Nanobody design against a FeoA domain-containing protein from Proteinivoraceae

Target sequence: MFLSDCKRGDKVEIVDITDNWGRTVVIPFGIVKGSKVICQAVIPNGPVVIKKGQGTIALGYPLASKILVKRRWG

Starting nanobody (both chains are numbered sequentially): QVQLQESGGGLVQAGGSLRLSCAASGRTFSDSWLGWYRQAPGKERELVATILSSGMTFYADSVRGRFTIARDNAKNTVYLQMNSLNPEDTAVYYCNAGLQRGLIIVIDGYWGQGTQVTVSS

Folding the sequences together gives this model.
Amino acid sequence: MFLSDCKRGDKVEIVDITDNWGRTVVIPFGIVKGSKVICQAVIPNGPVVIKKGQGTIALGYPLASKILVKRRWG
Amino acid sequence: QVQLQESGGGLVQAGGSLRLSCAASGRTFSDSWLGWYRQAPGKERELVATILSSGMTFYADSVRGRFTIARDNAKNTVYLQMNSLNPEDTAVYYCNAGLQRGLIIVIDGYWGQGTQVTVSS
Repeated sequence: MFLSDCKRGDKVEIVDITDNWGRTVVIPFGIVKGSKVICQAVIPNGPVVIKKGQGTIALGYPLASKILVKRRWG
Repeated sequence: QVQLQESGGGLVQAGGSLRLSCAASGRTFSDSWLGWYRQAPGKERELVATILSSGMTFYADSVRGRFTIARDNAKNTVYLQMNSLNPEDTAVYYCNAGLQRGLIIVIDGYWGQGTQVTVSS
């Protein structure tokens, strides 16, 4: 599923960033394949807010719609 | 929403220097991260340099030691100083920016229109 498809409270792991632009932009913020994040807010066709560690990151829809994730349990 | 305008591109001989500028309207850069990216013909867009709101910088290995990113908060502008240019630096250079205040980071996915840099041998 894409990050833009997640719901508030979903615990997800980054599987792939399917756009090279998106992959390069997020590196300085520590968002790479294998990163574990929690979806905190999702606006339909709008930004996705995630938590990674102590940080809060809002990702615009163009980027969030190209980040492939899998749900994590436990 | 921030509007971004790149400038300072052009034609330069190998070994030469250029300084790119990225000016923003609608937001003060002191609360912003900014990245320079480039895309050569037939290649994917790649990161060149990033400056965070803290002043921390990140450089691609291919440009480390030759390029310097710096901000001028008084002019609401971020610069990319490019020294010791070689033909492999030929590309369209783009800037992208977003909000960064404390632990809150915004990446909105908007780009400038780009500025062409051409390095002749």

Every structure and binding outcome here comes from computation rather than experiment.

1. The starting binder has no reliable pose, so its contacts are unknown. Do L52->F in its CDR2 and L103->T, I104->M and G109->P in its CDR3 weaken the interaction? No, it is predicted to tighten, and this becomes the baseline, the best design so far. F52 packs against target P28 and F29, while T103 grazes target T56, M104 grazes T56 and A58, and P109 grazes V25. The aromatic ring plausibly suits that nonpolar helical patch, but no swap can be credited alone.

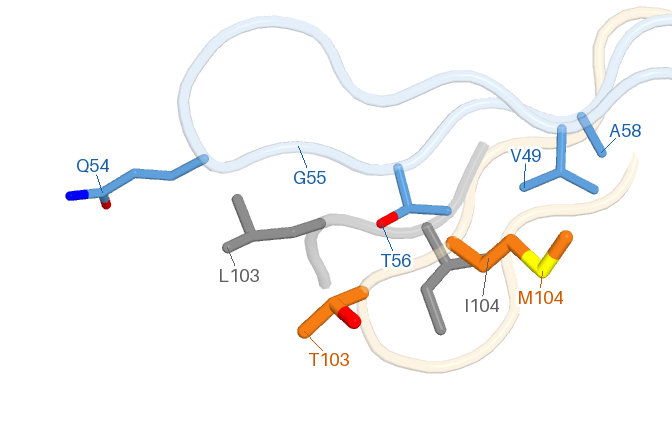
L103->T and I104->M near target T56 and A58, with old side chains gray, new ones orange and target residues blue, as in all close-ups. The close-ups each come from a single predicted structure, whose polar contacts are dashed; some don't hold up in repeat predictions, and the text doesn't count them.

2. In CDR3, V106 rests on target A58, while I107 touches V26, F29, I57, L59 and L63 and forms backbone hydrogen bonds with A58 and G60. Do V106->W and I107->A loosen the hold? No, the predicted hold is firmer, and both swaps enter the baseline. W106 still rests on A58, and A107 keeps F29 and the A58 bond. Binder W33 gains target V25 and M104 settles onto T56, though D108 leaves G60. Perhaps the smaller alanine lets the loop sit better.

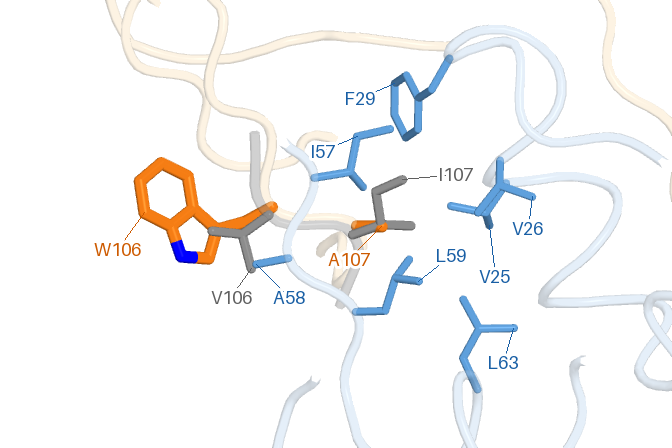
I107->A and V106->W beside target F29, A58 and L59.

3. W33 in CDR1 lies against target V25 and F29, and the backbone of T103 bonds to target T56. What do W33->D and T103->N do to complex formation? It is predicted to be strongly disfavoured, and no credible pose remains. A charged aspartate probably suits that greasy patch poorly, though N103 may contribute.

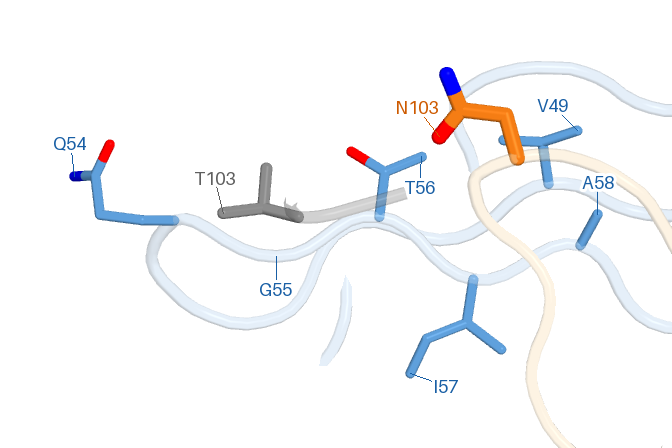
T103->N near target T56, overlaid on the earlier pose.

4. I105 in CDR3 packs against target F29 and pairs its backbone with T56 and A58. How would binding shift with I105->K? It would likely weaken sharply, as the model can no longer place the binder reliably. Lysine probably brings a charge where F29 favours hydrocarbon.

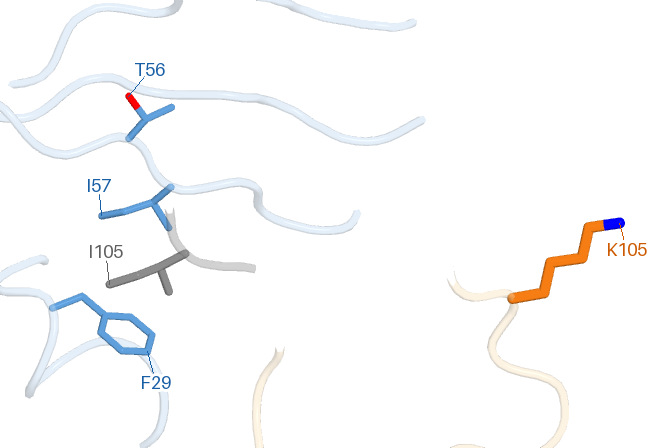
I105->K near target F29 and I57, overlaid on the earlier pose.

5. In CDR2, T50 touches target P28, and F58 touches I27 and P28. Do T50->K and F58->V hurt binding? Yes, predicted binding suffers badly and the pose becomes uncertain. Lysine may crowd P28, or valine may fall short of the helix; this step cannot separate the two.

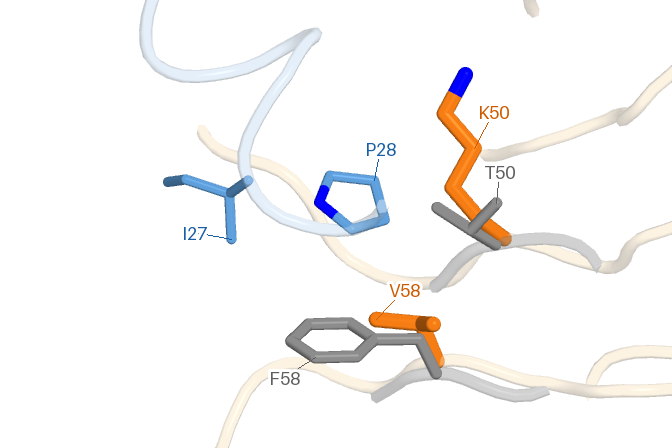
F58->V and T50->K by target I27 and P28, overlaid on the earlier pose.

6. Binder M104 lies on target T56 and A58, and W106 on A58. Do M104->I and W106->V weaken the interaction? Yes, greatly in the prediction, leaving no dependable pose. Both restore shorter, branched starting residues, which may cover the target strand less well. V106 allowed a pose in step 1, so its neighbours seem to matter.

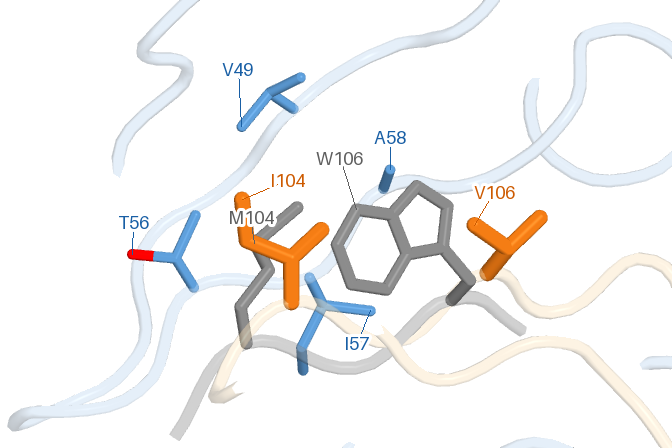
M104->I and W106->V near target T56 and A58.

7. Does W106->L alone, at the binder's contact with target A58, reduce the hold? Yes, the predicted hold drops steeply and the placement is unresolved. Leucine is also hydrophobic, so this baseline appears to need the size or flat shape of the tryptophan ring.

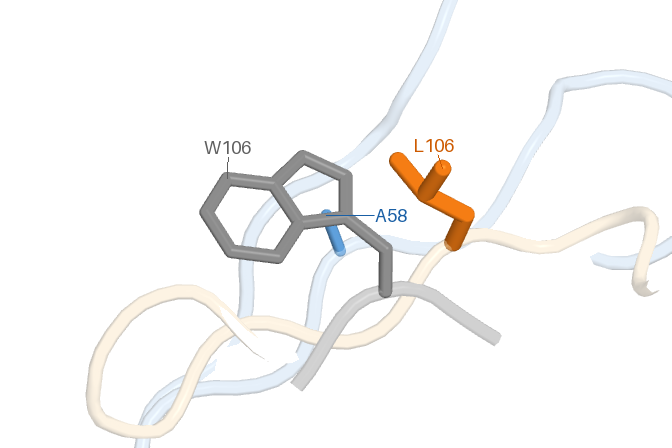
W106->L beside target A58, overlaid on the earlier pose.

8. Binder F58 touches target I27 and P28, T103 bonds to T56, W106 rests on A58, and A107 touches F29 and bonds to A58. What follows for the complex from F58->L, T103->I, W106->L and A107->P? Its formation is predicted to be much less favourable, with no trustworthy pose. L106 is enough for that in step 7, and proline, lacking a backbone NH, may also disturb strand pairing.

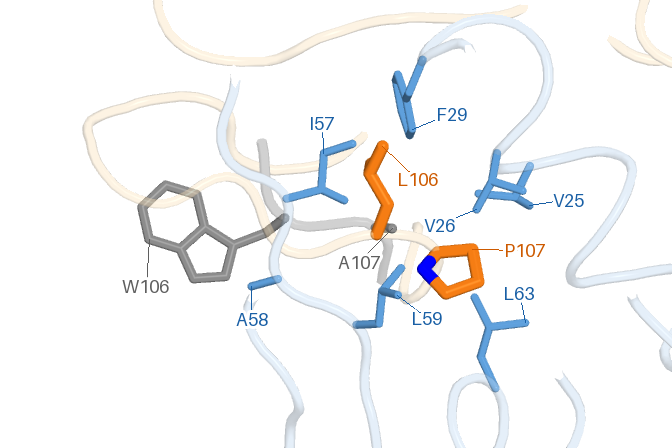
A107->P and W106->L near target F29 and A58, overlaid on the earlier pose.

9. Binder T50 meets target P28, I105 and A107 meet F29 and bond to the strand, and P109 meets V25. How would binding shift with T50->S, I105->V, A107->K and P109->E? It would probably fall a long way, and no convincing pose emerges. Two side chains shrink and two gain charge, all at nonpolar contacts, so any could be responsible.

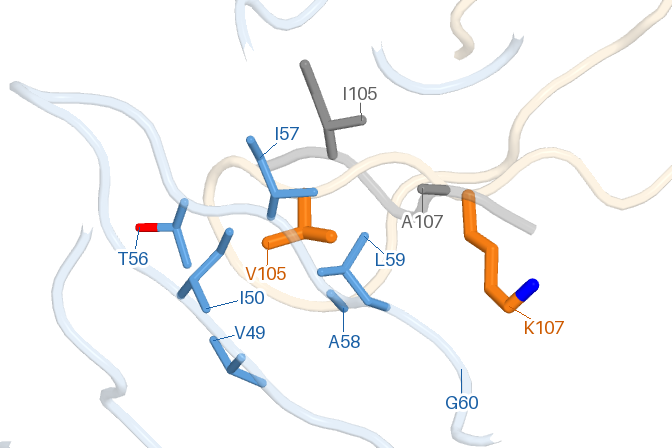
I105->V and A107->K along target T56 to G60, overlaid on the earlier pose.

10. Binder F52 covers target P28 and F29, and I105 touches F29 while bonding to T56 and A58. Do F52->I and I105->F hurt binding? Yes, severely by prediction, and the pose dissolves. Both positions stay hydrophobic, which suggests that shape matters around F29.

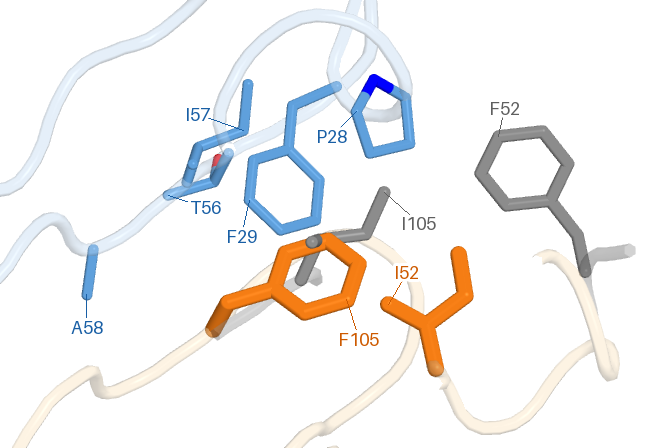
I105->F and F52->I near target P28, F29 and I57.

11. With binder F52 on target P28 and F29, and T103 bonded to T56, do F52->G and T103->M weaken the interaction? Yes, it is computed to be far weaker, without a settled pose. Glycine removes the whole side chain from the helical patch, a likely cost, though M103 is not tested separately.

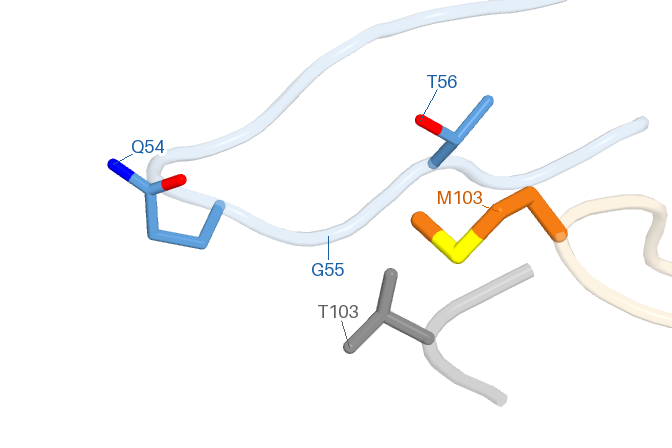
T103->M near target Q54, G55 and T56, overlaid on the earlier pose.

12. Binder W33 spans target V25 and F29. Does W33->V loosen the hold? Yes, the modelled hold is greatly reduced and the binder has no clear placement. Valine adds no charge, so losing the large ring could explain both this result and step 3.

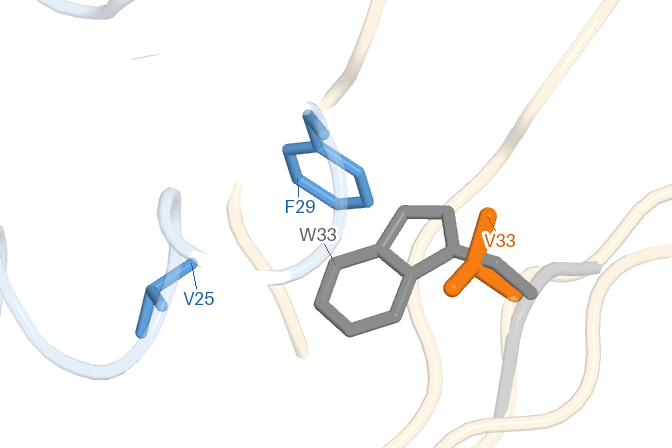
W33->V by target V25 and F29, overlaid on the earlier pose.

13. S32 in CDR1 makes no consistent contact with the target. What does S32->L do to complex formation? It is predicted to be favoured, and L32 joins the baseline. Leucine makes no consistent contact either, while binder W33 and W111 lose target V25 and R45 loses W21. The contacts do not explain the gain.

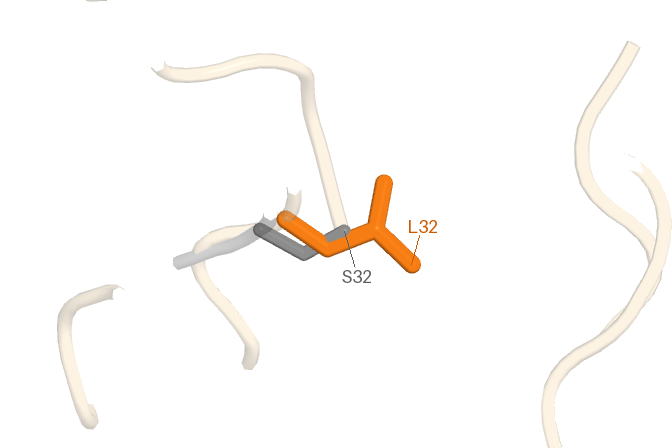
S32->L, with no target residue close enough to draw.

14. Binder M104 now touches target T56, and P109 touches V25. How would binding shift with M104->Y and P109->F? It would likely weaken a great deal. The pose moves: Y104 meets target W21 and P62 and bonds to the G60 backbone, while F109 lies on T56, I57 and A58. Binder W33, Y37 and E44 lose their contacts with target F29, T24 and N20, respectively. The bulky rings may not fit the earlier arrangement.

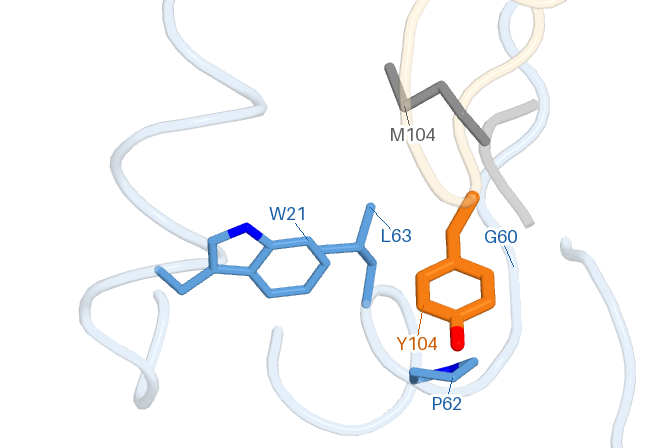
M104->Y near target W21, G60 and P62, with the old binder overlaid on the new pose.

15. Binder M104 rests on target T56, and I105 touches F29 and bonds to T56 and A58. Do M104->V and I105->P hurt binding? Yes, the predicted loss is large and no firm pose is found. Proline cannot donate a backbone hydrogen bond, so it probably interrupts strand pairing, though V104 may also cost packing.

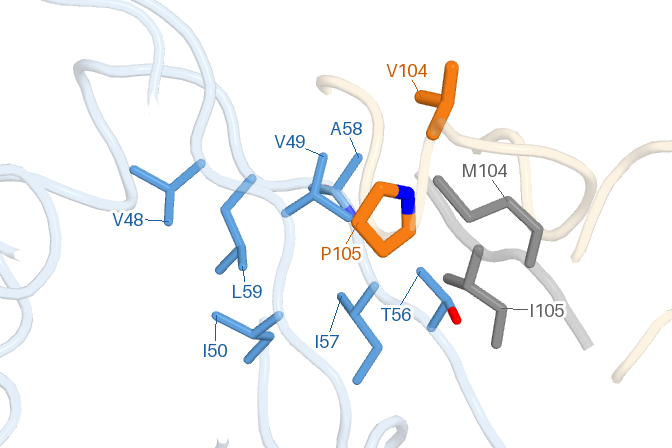
I105->P and M104->V along target T56 to L59, overlaid on the earlier pose.

16. Binder T50 sits against target P28. Does T50->S weaken the interaction? Yes, the prediction is far worse, with no assured pose. Serine keeps the hydroxyl but lacks the methyl group, which likely provides the fit against P28. Losing threonine may also have mattered in steps 5 and 9.

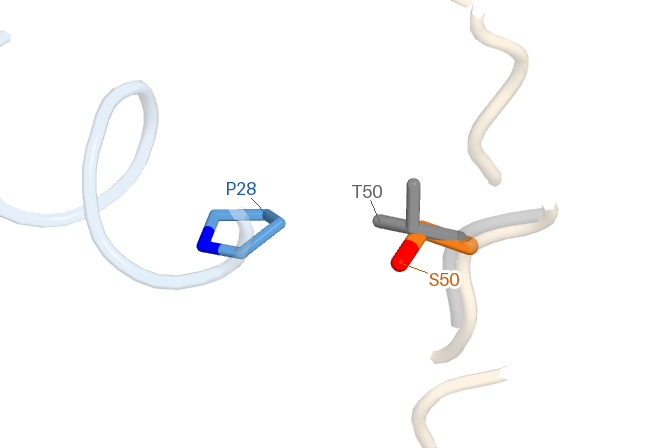
T50->S beside target P28, overlaid on the earlier pose.

17. Binder F52 touches target P28 and F29, and P109 touches V25. Do F52->L and P109->G reduce the hold? Yes, the predicted hold is much poorer. L52 reaches only F29 and G109 makes no lasting contact, although binder Y37 and R45 gain target W21. Lost packing and a floppier loop are plausible causes.

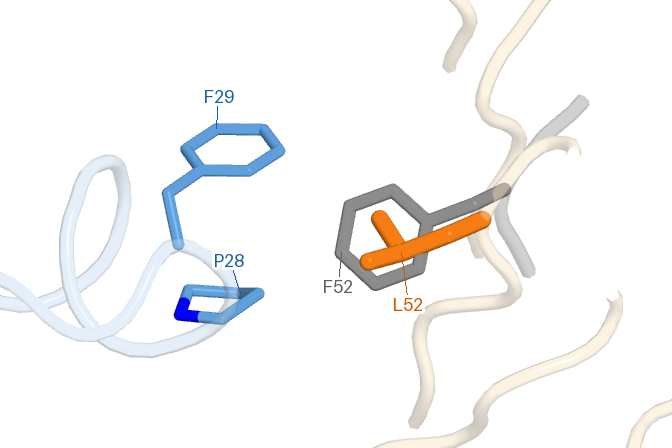
F52->L beside target P28 and F29.

18. In CDR2, M56 has no regular target contact, and F58 now touches only target I27. What do M56->R and F58->K do to complex formation? It is predicted to be favoured, and both swaps are kept. R56 also stays clear of the target, while K58 packs on P28 and hydrogen-bonds to its backbone. Lysine may suit this spot by pairing a hydrocarbon stem with a donor tip, but its effect is not isolated.

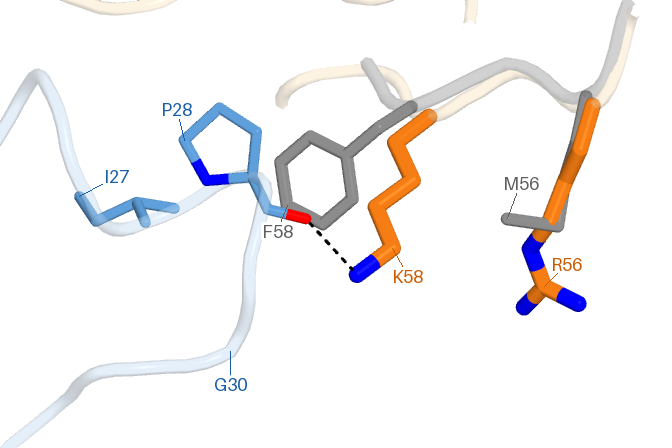
F58->K and M56->R near target I27, P28 and G30.

The design from step 18 is the best overall, with a confidently modelled interface and far better predicted binding than the start.

Final sequence: QVQLQESGGGLVQAGGSLRLSCAASGRTFSDLWLGWYRQAPGKERELVATIFSSGRTKYADSVRGRFTIARDNAKNTVYLQMNSLNPEDTAVYYCNAGLQRGTMIWADPYWGQGTQVTVSS

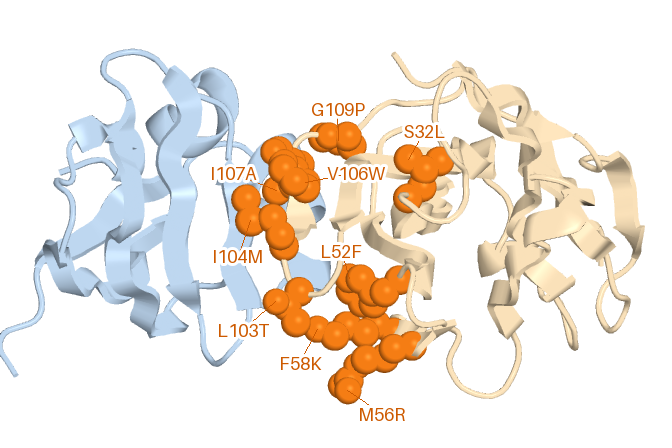
The final complex, target pale blue and binder pale orange, with side chains that differ from the start as orange spheres.

The predictions favour a binder that pairs with the target's strand and covers the neighbouring helical patch. In CDR3, T103, I105 and A107 form backbone bonds with target T56 and A58, while long M104 and broad W106 pack on that strand. Around target P28 and F29, the preferred binder residues are aromatic W33 and F52, methyl-bearing T50, nonpolar I105 and small A107, with K58 bonding to the P28 backbone. Binder P109 covers target V25, and D108 bonds to the G60 backbone. The binder's framework, never varied here, adds Y37 on target T24, E44 on N20, L47 on P28, and R45 and W111 on W21.

The clearest things to avoid, each tested alone, are shrinking binder W33, T50 or W106 and putting lysine at 105. Prolines in the paired stretch and aromatic rings at 104 and 109 also look unfavourable, though those swaps come only in combinations.